# Designing a minibinder for coronavirus non-structural protein 2a

The target is non-structural protein 2a from Coronaviridae.

Target sequence: MAVAYADKPNHFINFPLTHFQGFVLNYKGLQFQILDEGVDCKIQTAPHISLTMLDIQPEDYKSVDVAIQEVIDDMHWGDGFQIKFENPHILGRCIVLDVKGVEELHDDLVNYIRDKGCVADQSRKWIGHCTIAQLTDAALSIKENVDFINSMQFNYKITINPSSPARLEIVKLGAEKKDGFYETIVSHWMGIRFEYTSPTDKLAMIMGYCCLDVVRKELEEGDLPENDDDAWFKLSYHYENNSWFFRHVYRKSFHFRKACQNLDCNCLGFYESPVEED

Starting minibinder: GRRVEELTPKERKRYDELMQLVDEQLDLIDWQYNYGSDDEWQLAIDSHQKVLNMRAHVLQKYLGR

This is the structural model for those sequences.
């Protein structure tokens, strides 16, 4: 039987990297080097891995969603699996990192999605990569830019286990959201599921990130207004377990500052350099 | 040195982009110092001077500071 390919894709399965703070810190350092060299490019604000291209319609979303959940349910975690990022280079019009360690995940996603009767994967061999920036045509034509990028070094490794902030998402191509993110259709946690999706979760997240010390002091003194008892209990629980840090940093890089200004708290001090003295 | 107001539009655009990346990295580091696990706290310590050096580099390159 002939296999149908998504050679004109309209969606993809996304693995976001934005929750992996150590990776993001080093990734932004790499983007700094590129911009400081004077390379004319648009940097990527939302690092991710495209695990497979899809040619699907909205009627297929439920079937693809089920396939993703089945891949997650069938995963053999062991001590976790590792994703390696290395070898900055040019692929087409993009500066990318090679991504190793997700080939089995890619294969499983393709197989499970095809078993639902949906079109996944392109006819060309899939190669894992993570886009750093997109070059202009002018920048791509300049040999010195190409040589500089090919000379760059990067090596980073993450370990994915059930407690990791790893997600799989269906993402729609073709429409660009204002902040550079594609439209997300569905999103699955690969491991432990956190249920912070309500307006109460949003406020608890703001309070936890911005005012952690203030919230603890208010609890001891009695009168922080509660938006939702469940969110309050979850905030206290996750304060002790560090999982809040990953969730807060990703979700609050922009909105956190705006929320802190509204709450009249001193969380803007977190952006000050620890010491800049003469 | 130069003031930020003295930068050409091209210089200012690149200066702003570089400083945005510095600020985003410092934000991550500040958060890790205050709320991170032991491993994240150690990453913040190891990275902090590198990012401050990036900041100093941008200030020197564009403002002569």
């Amino acid at each position: 039987m002939a296999v149908a390919y998504a050679d004109k894709p309209n969606h993809f399965i996304n693995f976001p990297l934005t929750h992996f703070q150590g990776f993001v810190l080093n990734y932004k350092g790499l983007q700094f080097q590129i911009l400081d060299e004077g390379v004319d490019c648009k940097i990527q604000t939302a690092p991710h891995i495209s695990l497979t291209m899809l040619d699907i319609q909205p009627e297929d979303y439920k079937s693809v969603d089920v396939a993703i959940q089945e891949v997650i349910d069938d995963m053999h975690w062991g001590d976790g699996f590792q994703i390696k990022f290395e070898n900055p280079h040019i692929l087409g019009r993009c500066i990318v990192l090679d991504v190793k360690g997700v080939e089995e995940l890619h294969d499983d996603l393709v197989n499970y999605i095809r078993d639902k009767g949906c079109v996944a994967d392109q006819s060309r061999k899939w190669i894992g990569h993570c886009t750093i920036a997109q070059l202009t045509d002018a920048a791509l034509s300049i040999k010195e830019n190409v040589d500089f990028i090919n000379s760059m070094q990067f090596n980073y490794k993450i370990t994915i286990n059930p407690s990791s902030p790893a997600r799989l998402e269906i993402v729609k191509l073709g429409a660009e959201k204002k902040d550079g993110f594609y439209e997300t259709i569905v999103s699955h946690w690969m491991g432990i599921r956190f249920e912070y999706t309500s307006p109460t979760d949003k406020l608890a997240m703001i309070m936890g990130y911005c005012c952690l010390d203030v919230v603890r002091k208010e609890l001891e003194e009695g009168d922080l207004p509660e938006n939702d008892d469940d969110a309050w209990f979850k905030l206290s629980y996750h304060y002790e377990n560090n999982s809040w840090f990953f969730r807060h940093v990703y979700r609050k890089s922009f909105h956190f500052r705006k929320a802190c200004q509204n709450l009249d708290c001193n969380c803007l001090g977190f952006y000050e350099s620890p010491v800049e003295e003469d | 040195g130069r003031r930020v107001e003295e930068l050409t539009p091209k210089e200012r655009k690149r200066y702003d982009e570089l400083m945005q990346l510095v600020d985003e990295q410092l934000d991550l580091i500040d958060w890790q110092y205050n709320y991170g696990s032991d491993d994240e706290w150690q990453l913040a310590i190891d990275s902090h001077q590198k990012v401050l050096n990036m900041r100093a580099h941008v200030l020197q390159k564009y403002l002569g500071r």

All structures here are computer models, and every effect on binding is predicted by scoring them rather than measured.

## Along the target's helix, from L25 to D36

Q: What does L18A+S37D+M54E do to the starting binder?

A: The mutant scores far below it, so the start remains the incumbent, our best design so far. Binder L18 (helix 1) lies against the target's F32, L35 and D36, and binder M54 (helix 2) also meets F32, while S37 is a loop residue with no lasting contact. The mutant cannot be docked reliably. Shrinking one greasy side chain and charging another probably spoils the cover over F32.

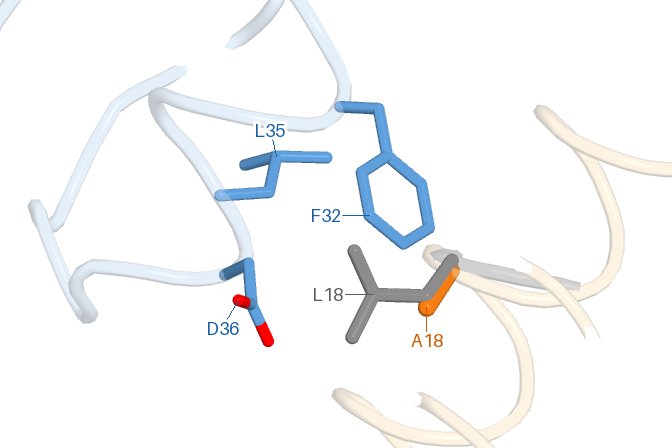
L18A by target F32, L35 and D36, overlaid on the earlier pose, with the old side chain gray, the new one orange and target residues blue. Here and below, any dashes link polar atoms that lie close in one sampled model; the text counts only contacts that most of the models share.

Q: How does Q25R+S37N+E40R fare?

A: It is predicted to impair binding severely, and is dropped. Of these binder residues only Q25, on helix 1, has steady partners, the target's L25 and K28. The mutant's placement is uncertain, but repulsion between the new arginine and that lysine is a plausible cause.

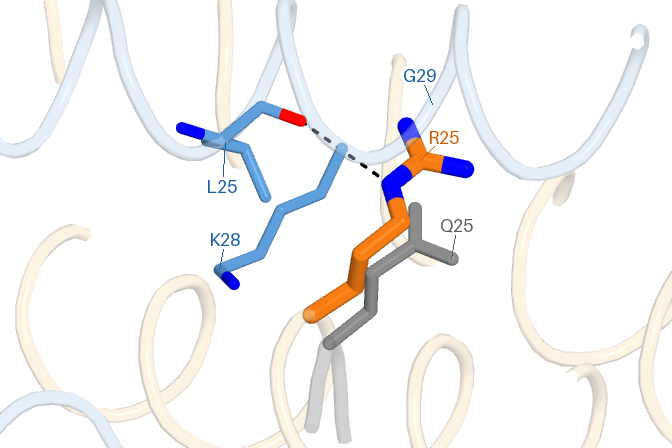
Q25R with target L25, K28 and G29.

Q: What about E17D+D23S+Y33W?

A: It scores level with the incumbent, which stays. Binder position 17 only grazes target L35 with either acid, and positions 23 and 33 have no regular partner before or after. The binder shifts and its R14 reaches target G38, to no evident benefit.

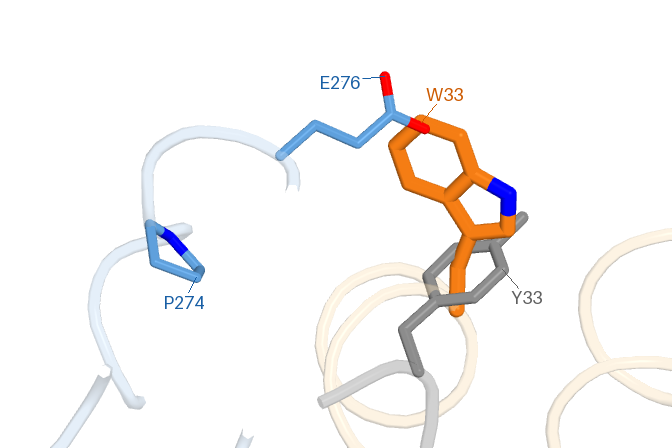
Y33W with target P274 and E276.

Q: What follows from L18F+L26D?

A: The mutant is predicted to destabilize the complex greatly, and is set aside. No dependable binding mode emerges. Phenylalanine may not fit where binder L18 nestles among target F32, L35 and D36. Binder L26 has no steady contact, but aspartate there could weaken helix 1.

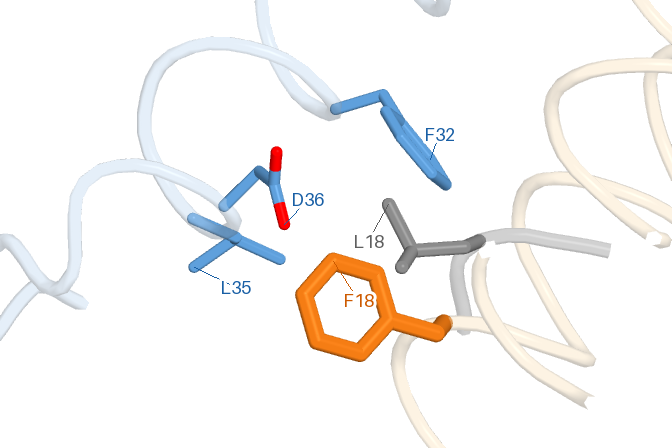
L18F with target F32, L35 and D36.

Q: And Q25G+Q32M?

A: This pair falls far below the incumbent. Glycine removes the side chain that meets target L25 and K28, and tends to loosen helices. Binder Q32 only brushes target Q21 and L25. With the mutant's position unresolved, glycine is the likelier culprit, though untested alone.

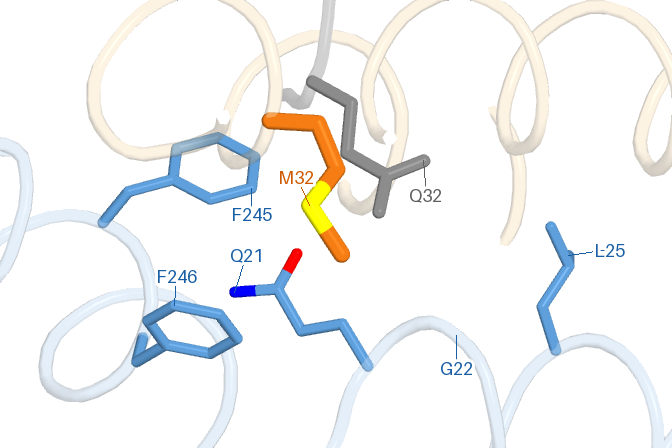
Q32M overlaid on the earlier pose, with target Q21, G22, L25, F245 and F246.

## Both ends of the binder's first helix

Q: What happens with R14F+L18I+L28Q?

A: Predicted binding is badly impaired, and the incumbent holds. Binder R14 hydrogen-bonds to the backbone of target L35 and V39, which phenylalanine's side chain cannot do. Isoleucine reshapes position 18, and glutamine makes position 28 polar where leucine rests on target Q21, V24 and L25. The mutant has no trustworthy placement, and any of these could be responsible.

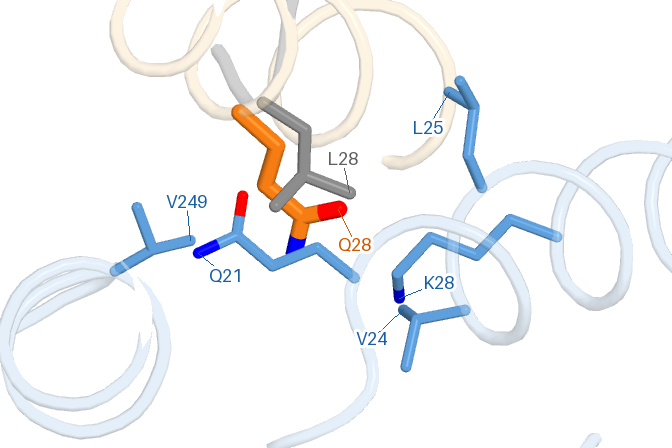
L28Q overlaid on the earlier pose, with target Q21, V24, L25, K28 and V249.

Q: Where does Q25E+W31V land?

A: It scores far below the incumbent. In a shifted pose, binder E25 keeps target L25 and K28 and adds a hydrogen bond to the G29 backbone, while V31 loses tryptophan's faint touch on target Q21. These contacts do not explain so large a drop, though partly burying a charge may be costly.

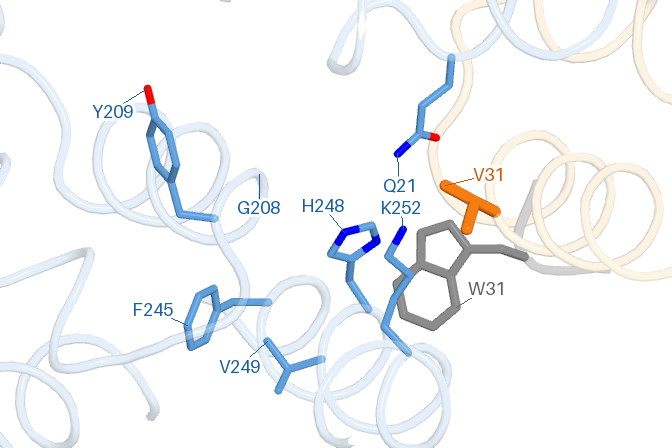
W31V with target Q21 and surrounding residues, including F245 and V249.

## The target's K28 and D36

Q: How does L18F+K61R compare?

A: It is predicted to destabilize the complex sharply, and is discarded. Binder K61, on helix 2, forms a salt bridge and a backbone hydrogen bond with target D36. Arginine could in principle do the same, yet the mutant finds no convincing fit. Suspicion falls on L18F, which has now failed with different companions.

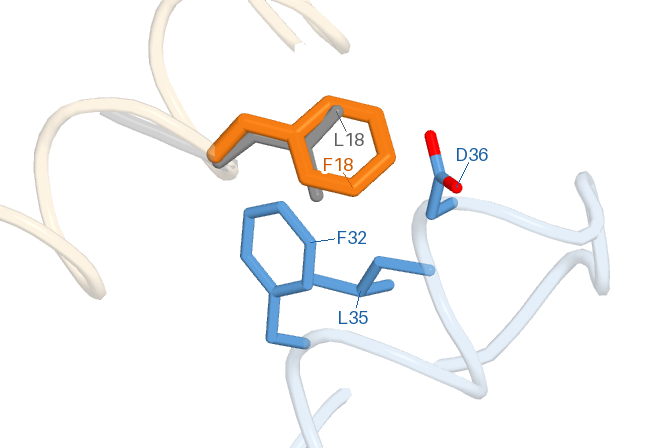
L18F overlaid on the earlier pose, with target F32, L35 and D36.

Q: What is the effect of L21H+E24D?

A: The mutant scores far lower, leaving the incumbent in place. Binder L21 sits among target K28, Q31, F32 and I43, and neighboring E24 forms a salt bridge with K28. The new contacts cannot be modelled with confidence. Aspartate keeps the charge, so a polar histidine in leucine's largely greasy niche seems the bigger disruption.

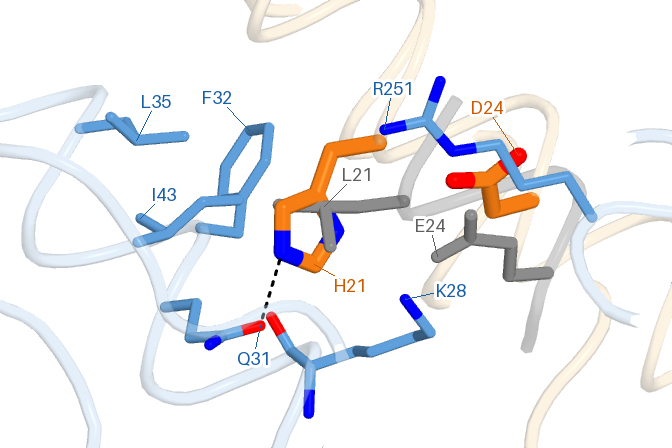
L21H+E24D with target K28, Q31, F32, L35, I43 and R251.

Q: What does R14T+D23N+H57W bring?

A: It scores below the incumbent and is not kept. The pose moves, and binder W57 on helix 2 retains histidine's hydrogen bond to target D36 while adding contact with F32. Position 23 stays unengaged. Binder T14, however, loses the backbone hydrogen bonds and hardly reaches target L35, which may outweigh anything tryptophan adds.

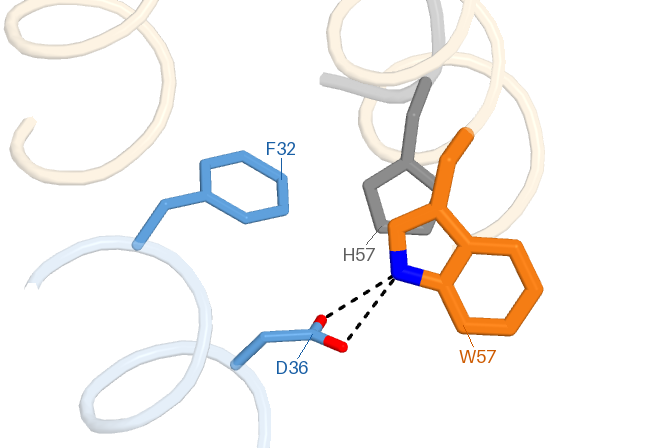
H57W with target F32 and D36.

## Around the target's Q21 and L25

Q: How does W31M+E40I turn out?

A: It is predicted to improve binding and becomes the incumbent. Binder M31 skims target Q21, as tryptophan did, and also Y250. Position 40, on helix 2, remains without a steady partner. The binder shifts, and its L43 loses target L25. The contacts offer no clear reason for the gain.

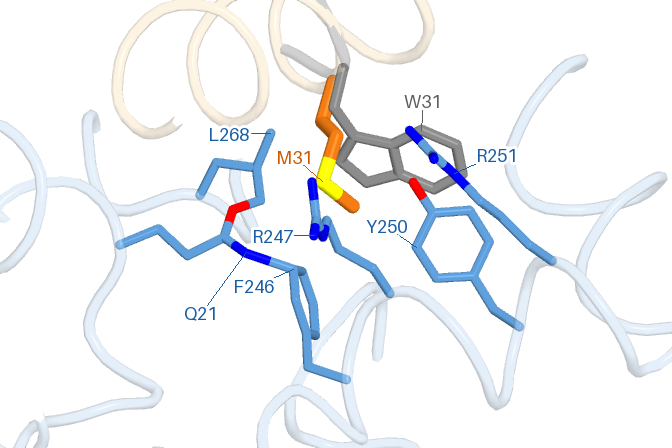
W31M with target Q21, Y250 and nearby residues, the old binder overlaid on the new pose.

Q: What does L18W+D46Y do on this background?

A: It scores far below the new incumbent, with no reliable docking. Binder D46 has no steady contact to lose, whereas L18 does. Alanine, isoleucine, phenylalanine and tryptophan at 18 have all appeared in failing mutants, suggesting that the spot beside target F32 and L35 suits leucine's shape, although none was tried alone.

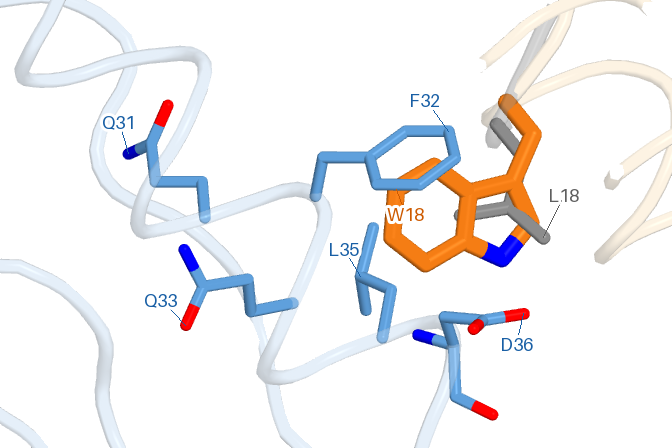
L18W overlaid on the earlier pose, with target Q31, F32, Q33, L35 and D36.

Q: What comes of Q25M+L28I?

A: The pair is predicted to stabilize the complex, and both substitutions are carried forward. As the pose adjusts, binder M25 keeps target L25 and K28 and extends to F32. Binder I28 adds target Q21 and K28 to the V24 and L25 that leucine touched in the incumbent. A long, uncharged, greasy side chain plausibly suits position 25 better than arginine, glycine or glutamate, but the credit may be shared with I28.

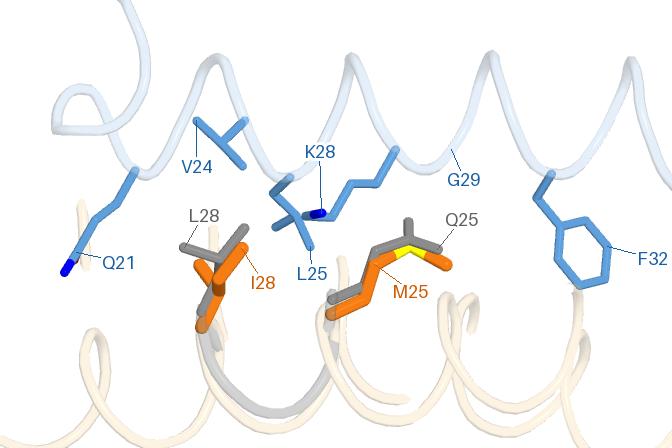
Q25M+L28I with target Q21, V24, L25, K28, G29 and F32, the old binder overlaid on the new pose.

## The rim and the center of the interface

Q: What about R14F+M31G?

A: Predicted binding is essentially unchanged, so the incumbent stays. Binder F14 trades arginine's hydrogen bonds for packing against target L35, G38 and V39, and G31 gives up a slight contact with target Q21. The shifted pose also pairs binder K13 with target D40 in a salt bridge. These gains may offset the losses, which would explain why phenylalanine is tolerated here while the mutant with the smaller threonine fell short.

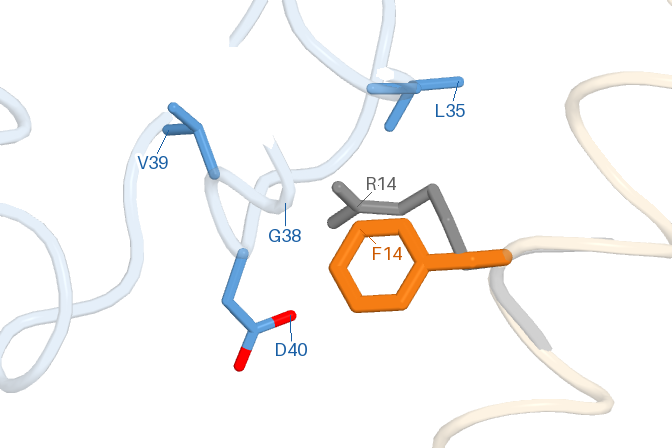
R14F with target L35, G38, V39 and D40, the old binder overlaid on the new pose.

Q: How does E24D+M31F+I40E perform?

A: It scores above the incumbent and replaces it. Binder D24 preserves the salt bridge to target K28, F31 settles against target Q21, and the restored E40 has no steady contact. In the adjusted pose, binder M25 gains target G29 and L43 regains target L25, while I28 loses target K28. Firmer packing at 31 may contribute. Tolerance of D24 also points to L21H as the trouble in that earlier pair.

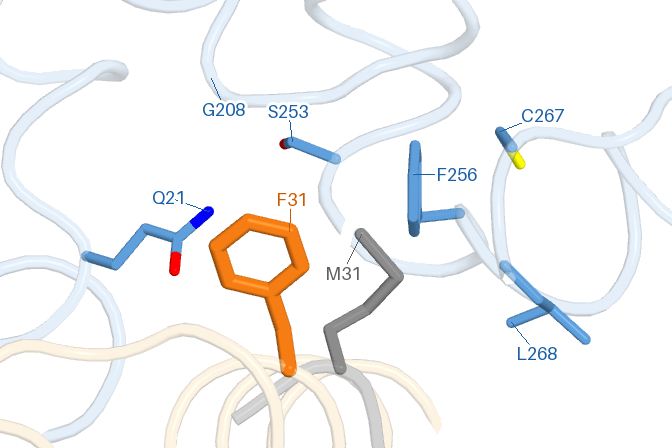
M31F with target Q21, G208, S253, F256, C267 and L268.

Q: What does E17W+L21E do?

A: It is predicted to impair binding drastically, and is dropped. Binder E17 is peripheral, just glancing off target L35, but L21 is central. No credible arrangement is found for the mutant. Like histidine, glutamate probably sits poorly against target F32 and I43, even with K28 nearby.

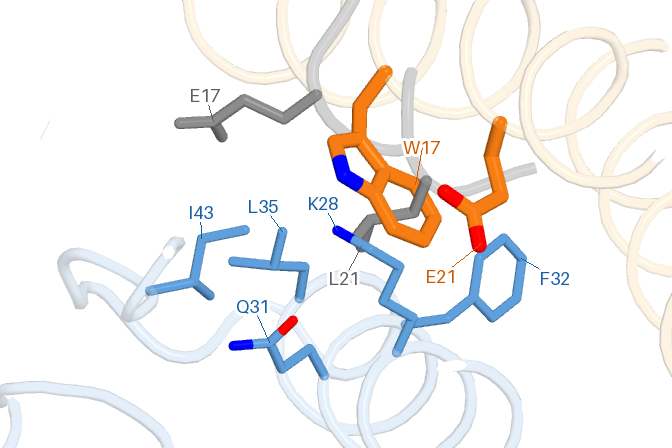
E17W+L21E overlaid on the earlier pose, with target K28, Q31, F32, L35 and I43.

## What the target wants

The best design carries E24D+Q25M+L28I+W31F relative to the start. It scores far above the starting binder, and its interface is modelled with confidence.

Final sequence: GRRVEELTPKERKRYDELMQLVDDMLDIIDFQYNYGSDDEWQLAIDSHQKVLNMRAHVLQKYLGR

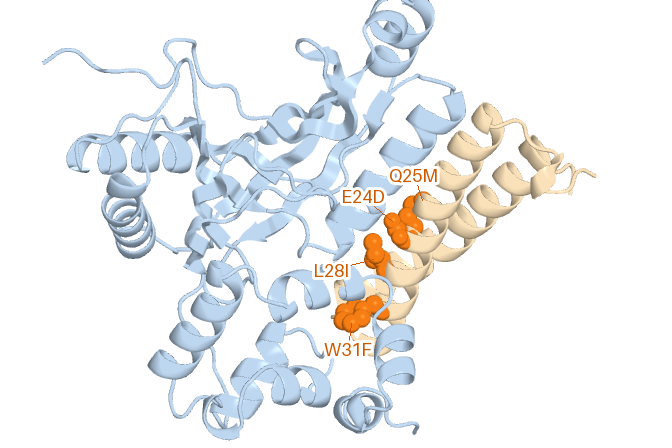
The final complex, with the target pale blue, the binder pale orange and side chains that differ from the start as orange spheres.

The predictions favor hydrophobic cover along the target's helix. Binder L18, L21, V22, M25, M54 and V58 surround target F32, with leucine the best-supported choice at 18 and 21. Binder M25, I28, I29 and L43 gather around target L25, and F31 rests against target Q21.

Polar contacts flank this core in the models: an acid at binder 24 for target K28, and binder H57 and K61 for target D36. Binder R14 grips the target backbone at L35 and V39, though phenylalanine there may be workable.

The predictions argue against resizing binder L18, putting polar residues at 21 or 28, placing a charge or glycine at 25, and charging 54. Because substitutions were always made in groups, each of these warnings is an inference.